The binder covered a surface of an actinomycete AMP-binding enzyme where a short helix, neighbouring strands and several loops brought hydrophobic patches together with charged side chains. That binder was a nanobody, numbered here sequentially along its chain, as is the target.

Target sequence: MYPAEVEKAILADPDILECAVIGVPDYRWGEVGRAVLVPRPGADVGPEKVLASLADRLARYKIPKSAVLAAEIPRNAAGKILKTRLREEYGMP

Starting nanobody: EVQLQASGGGFVQPGGSLRLSCAASGYTVVYPTTGWFRQAPGKEREFVSAIDALDPDNTYYADSVKGRFTISRDNSKNTVYLQMNSLRAEDTATYYCAPFDPGDRSASGIPDAYWGQGTQVTVSS

Predicted starting complex, target first:
Amino acid sequence: MYPAEVEKAILADPDILECAVIGVPDYRWGEVGRAVLVPRPGADVGPEKVLASLADRLARYKIPKSAVLAAEIPRNAAGKILKTRLREEYGMP
Amino acid sequence: EVQLQASGGGFVQPGGSLRLSCAASGYTVVYPTTGWFRQAPGKEREFVSAIDALDPDNTYYADSVKGRFTISRDNSKNTVYLQMNSLRAEDTATYYCAPFDPGDRSASGIPDAYWGQGTQVTVSS
């Protein structure tokens, strides 16, 4: 799984305020990526279109298998993304 | 908990039509690559149709349904539809939706929990 590379590619979209790629269980691959996307205020973000836009920039196996919109990405006091909370909230199959 | 749920099944006469829906429950998780599968009693689950927003060809159909079934996606509702026309007795099955991989259309070995409950389609004369 390639979270940093994928997150950078997603953030090239001006409608995305922030994003995080989390691993979610997959019986075939063990773990696949899910993009958690926070749109900029007022932006109309289609998660399917965001993933499709990566097809010209990333090899297909790096592209997350799913995406979800979120209001925020939780962080600790030091500013680090709380991926355990993201997996709990958005990471179930 | 997020799971793809199929709905819209029912009883129809041969030659009739039904539209099935596939949507994520609980959350608005989007799977750009979604497939329909079906299982008749005593048979293995088989591929029916798929839509793949990441591929220029976009849609896939099993030979047995090509020309009769149409897959589509409504982005505003985060829902994938399977329009089934000219239904035949051999289309009788429980229909399921799941994330799809164009490189492997097989449903073999996938745990039943990943398919949800499915929706029953019965075509009888």

At the start, the nanobody's CDR1 lay along the target's S66 to V68, CDR2 met the helix around L51 and nearby R60, and CDR3 reached the target's Y27 and W29. The structures and binding effects that follow are a prediction model's estimates, presumably reasonable but never measured. Every change was made in the nanobody, and each step was compared with the running best.

## Step 1: L54->I and S106->N

L54 in CDR2 rested against the target's L51, A52, R60 and I63, while S106 in CDR3 grazed target R28. The variant ranked far worse, with no reliable binding pose. Isoleucine branches closer to the backbone than leucine and may have fitted poorly, though either change could have been responsible.

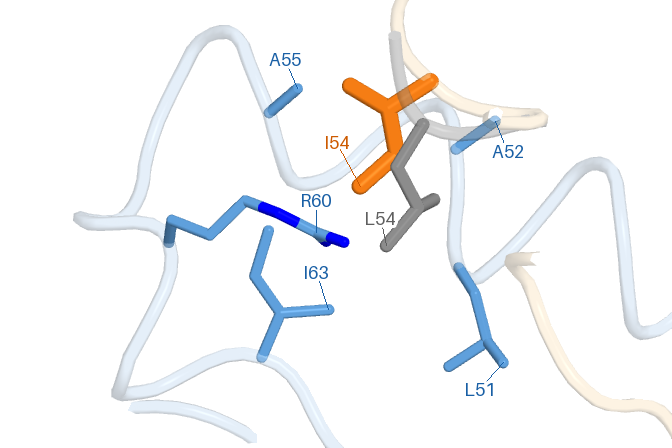
L54->I beside the target's L51, R60 and I63, with the old side chain gray, the new one orange and target residues blue. Only one of the repeated predictions is pictured each time, with dashes for its possible hydrogen bonds; only those that persist from model to model count as bonds in the text.

## Step 2: T28->A and L54->N

T28 in CDR1 brushed the target's A67 and V68, and L54 occupied its largely hydrophobic patch. The pair was predicted to be very harmful, leaving the placement uncertain. A polar amide is probably a poor substitute for leucine against target L51 and I63.

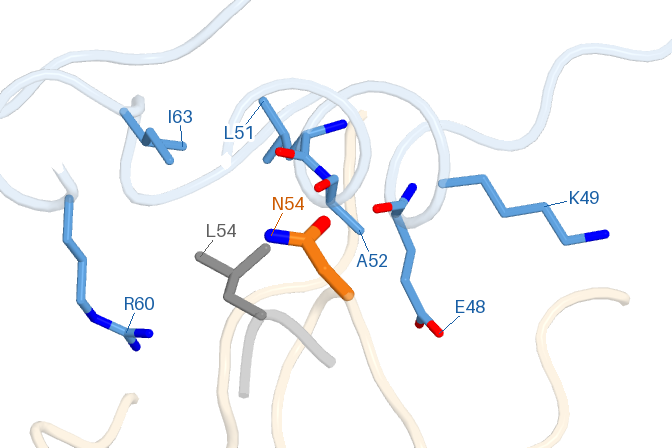
L54->N, overlaid on the earlier pose, near target L51, A52, R60 and I63.

## Step 3: D104->W and I110->Y

In CDR3, D104 lightly touched target R28, and I110 skimmed target Y27. This design ranked far lower and could not be docked convincingly. The rings may have been too bulky, and tryptophan also removed a negative charge beside an arginine.

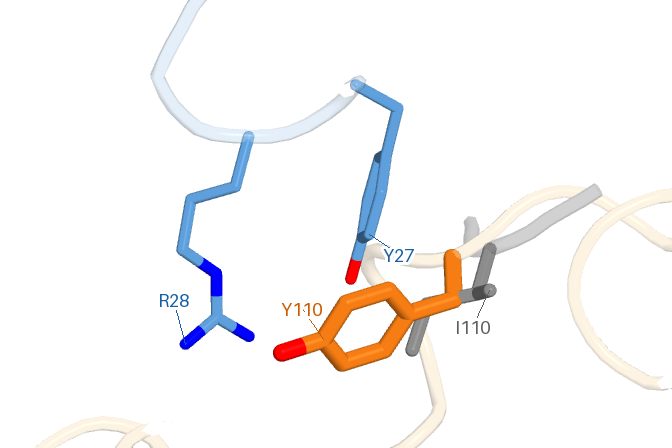
I110->Y, overlaid on the earlier pose, near target Y27 and R28.

## Step 4: D101->N and Y114->S

CDR3's D101 leaned on target W29, and Y114 on target Y27. The modelled interaction got much weaker, and no dependable pose emerged. Losing an acid near a basic loop, losing an aromatic contact, or both could explain it.

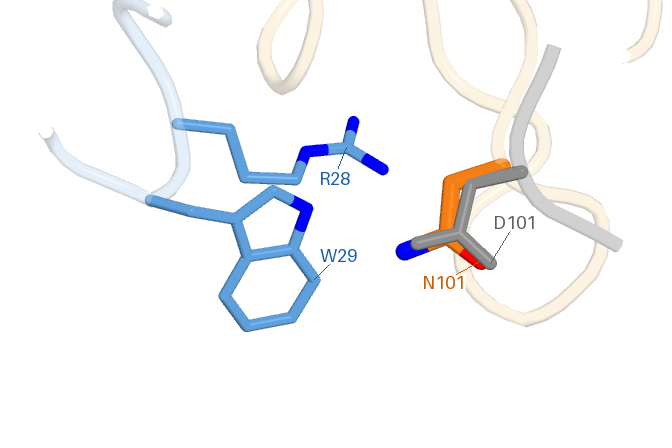
D101->N, overlaid on the earlier pose, near target R28 and W29.

## Step 5: V29->I, T33->I and L54->F

V29 sat against target R34 and V68, T33 just reached target R60, and L54 lay by target L51 and I63. The result was far inferior by the score, with an uncertain pose. Each side chain grew, perhaps overcrowding the interface.

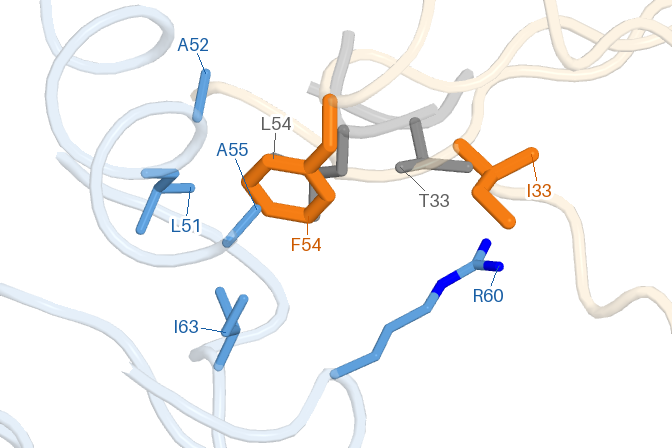
L54->F and T33->I near target L51, R60 and I63.

## Step 6: L54->F and D55->N

Phenylalanine again replaced the well-packed L54, now with a change to D55, which grazed target R60. The design ranked far worse and found no trustworthy pose. The ring, common to this step and the previous one, was the likelier culprit.

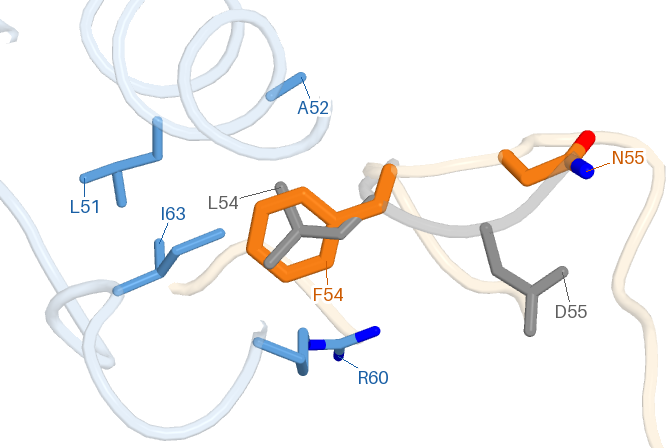
L54->F and D55->N near target L51, A52, R60 and I63.

## Step 7: Y27->F, V29->T and I110->A

The nanobody's Y27 had no consistent contact, V29 met target R34 and V68, and I110 brushed the target's own Y27. Together the changes were predicted to be very harmful, and the pose became unreliable. Threonine put a hydroxyl where a methyl had been, a plausible but unproven cause.

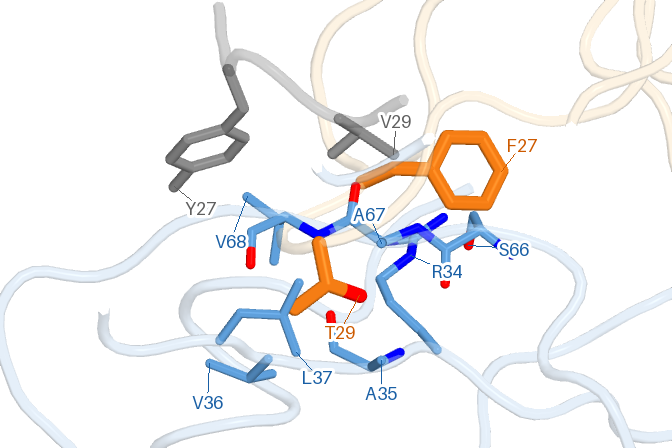
V29->T and Y27->F, overlaid on the earlier pose, near target R34, S66, A67 and V68.

## Step 8: A53->I and D104->E

A53 in CDR2 only skimmed target E48 and A52, as D104 did target R28. This variant ranked better and became the running best. I53 now pressed against target E48, while E104 lay along target R28 and formed a salt bridge with it. Framework residue Q3 also met target P93. Both longer side chains probably closed gaps, with glutamate carrying the same charge farther.

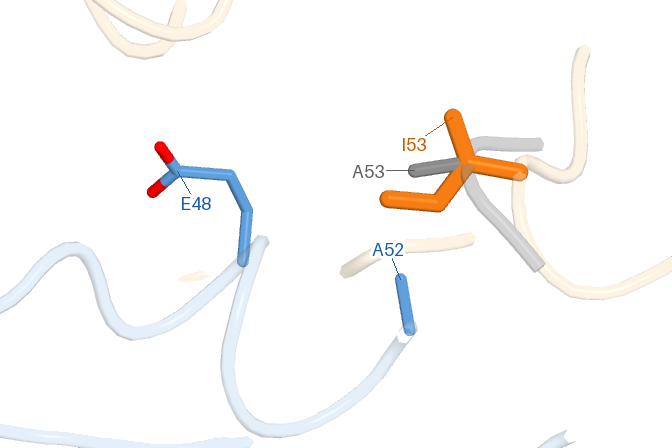
A53->I near target E48 and A52.

## Step 9: P32->W, L54->W and G103->W

P32 rested on target L51, L54 covered the adjoining patch, and G103 made no lasting contact. The design ranked far lower, without a credible pose. The tryptophans probably needed more room than was available, and replacing proline and glycine may have reshaped the loops.

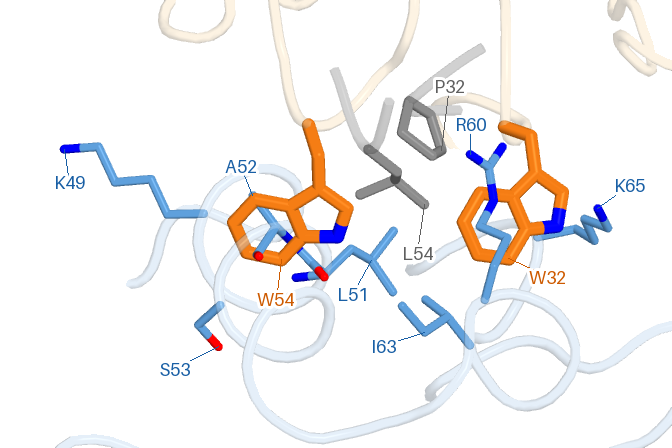
L54->W and P32->W, overlaid on the earlier pose, near target L51, R60, I63 and K65.

## Step 10: D52->I and I53->R

D52 formed a salt bridge with target R60, and I53 lay against target E48. The modelled interaction got much weaker, and the nanobody's position was left in doubt. Isoleucine could not keep the salt bridge, and any attraction between R53 and target E48 apparently failed to compensate.

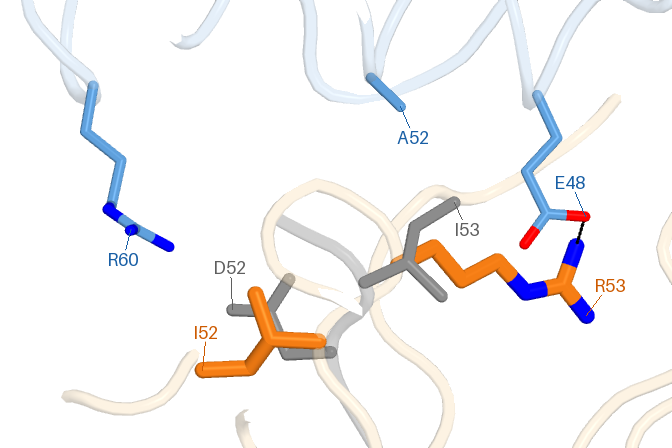
I53->R and D52->I near target E48, A52 and R60.

## Step 11: Y27->R and P102->Y

The nanobody's Y27 still lacked a regular partner, and P102 by now only grazed target R60. The pair was predicted to be helpful and was carried forward. Y102 settled against target R60, and D101 gained a salt bridge to target K65, while R27 made no persistent contact. A ring can lie well along arginine, but a shift in CDR3 may have mattered too.

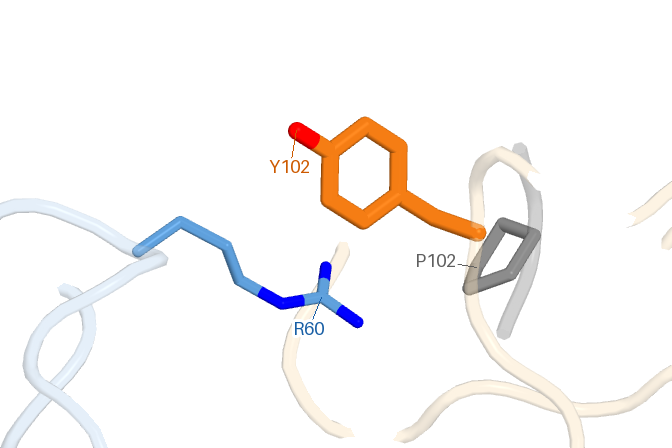
P102->Y near target R60.

## Step 12: T28->S, D57->S and G103->S

T28 brushed target A67 and V68, whereas D57 and G103 had no stable contacts. The variant ranked higher and became the running best.

The serines added no contacts themselves. Elsewhere, R27 gained a hydrogen bond to the backbone of target E89. D101 gained a salt bridge to target R60 but lost one to R28, along with a hydrogen bond to W29, and Y102 stopped leaning on target R60. These trades do not clearly explain the gain.

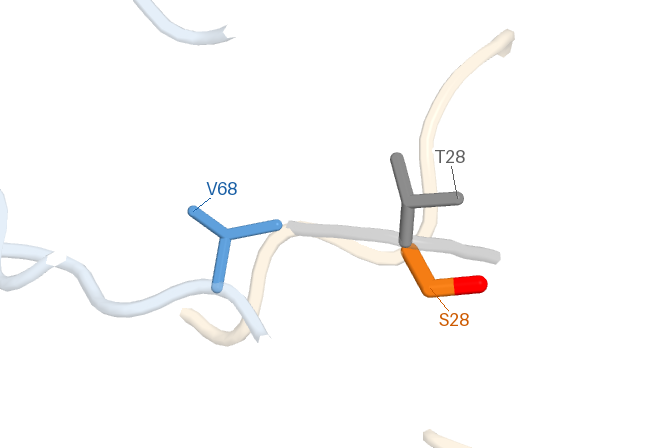
T28->S near target V68.

## Step 13: R27->I and E104->F

R27 held target E89 through that hydrogen bond and a salt bridge. E104 lay along target R28, paired with its charge and hydrogen-bonded to target W29. The new design was inferior by the score. I27 rested on target Y90 and F104 on target R28, but the polar links were gone, as were D101's salt bridges to target R60 and K65. Hydrophobic contact seemingly could not replace them.

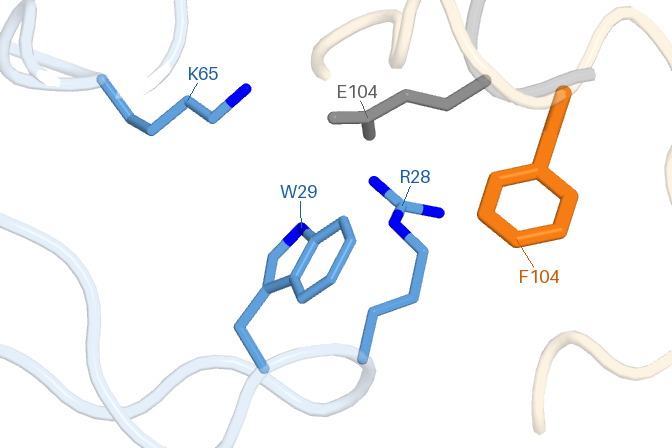
E104->F near target R28, W29 and K65.

## Step 14: E104->R and I110->T

E104 was paired with target R28 and bonded to W29, while I110 now sat against target Y27. This combination ranked worse. T110 kept its contact and added a hydrogen bond to target Y27, but R104 placed a positive charge beside target R28. D101 traded its bridges to target R60 and K65 for one to R28, and Y102 returned to target R60. Charge repulsion probably outweighed the gains.

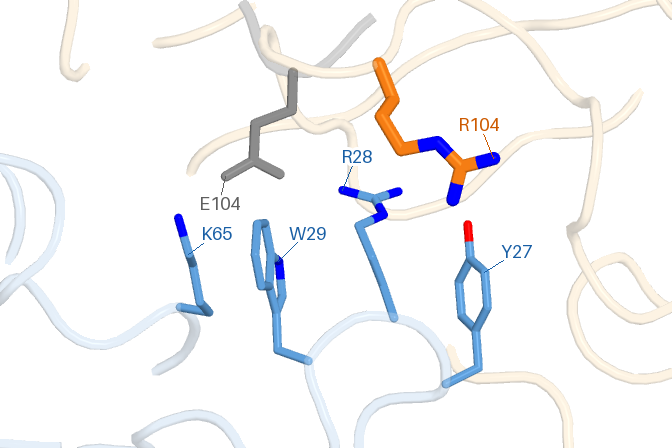
E104->R near target Y27, R28, W29 and K65.

## Step 15: R27->V and L54->Q

R27 was linked to target E89, and L54 still lay by target L51 and I63. The changes were predicted to be very harmful, with no convincing pose. Valine could not keep arginine's bonds, and glutamine brought a polar group to a patch that seemed to prefer leucine.

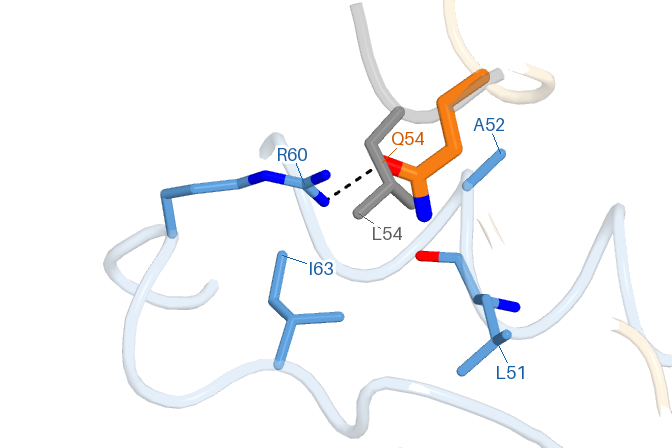
L54->Q near target L51, A52, R60 and I63.

## Step 16: D55->N and I110->L

D55 lightly touched target R60, and I110 rested on target Y27. The modelled interaction got stronger, and both changes were kept. N55 had no lasting contact, but L110 reached target R28 as well as Y27, so leucine's shape may have suited this loop better. Tolerance of N55 here also pointed toward F54 as the trouble in step 6.

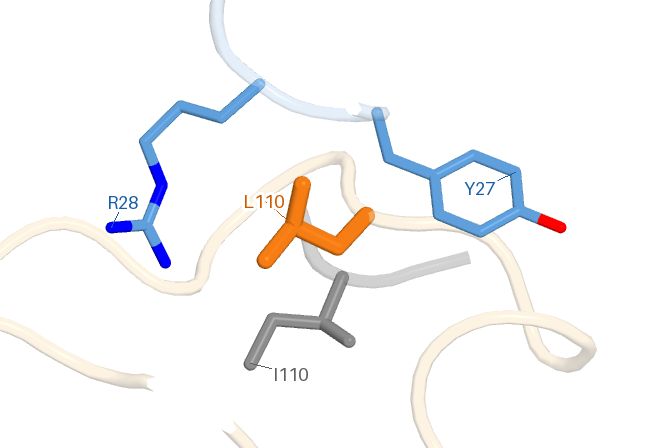
I110->L near target Y27 and R28.

## What the predictions favored

The design from step 16 was the overall best, ranking far better than the start with a confidently predicted interface. It carried Y27->R, T28->S, A53->I, D55->N, D57->S, P102->Y, G103->S, D104->E and I110->L.

Final nanobody: EVQLQASGGGFVQPGGSLRLSCAASGRSVVYPTTGWFRQAPGKEREFVSAIDILNPSNTYYADSVKGRFTISRDNSKNTVYLQMNSLRAEDTATYYCAPFDYSERSASGLPDAYWGQGTQVTVSS

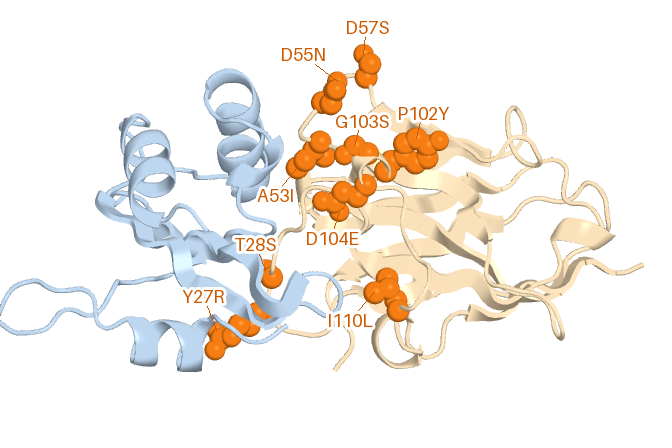
The final complex, with the target pale blue, the nanobody pale orange and the side chains that differ from the start as orange spheres.

Because changes always came in groups, individual preferences remained inferences. The predictions favored leucine at nanobody position 54, against target L51, R60 and I63. Every design that replaced it, whether with an isomer, an amide or a ring, lost its pose. They also favored compact hydrophobic residues at nanobody V29, V30, P32 and I53, with V30's backbone bonded to target A67 and Y31 bonded to target R34.

The target's basic residues were best met by nanobody acids: D52 for R60, D101 for R60 and K65, and E104 for R28 and K65. Target Y27 suited the hydrophobic surfaces of nanobody L110, P111 and Y114, while nanobody R27 offered a hydrogen bond to target E89. The predictions argued against removing those acids, placing positive charge beside target R28, or crowding the well-packed positions with large rings.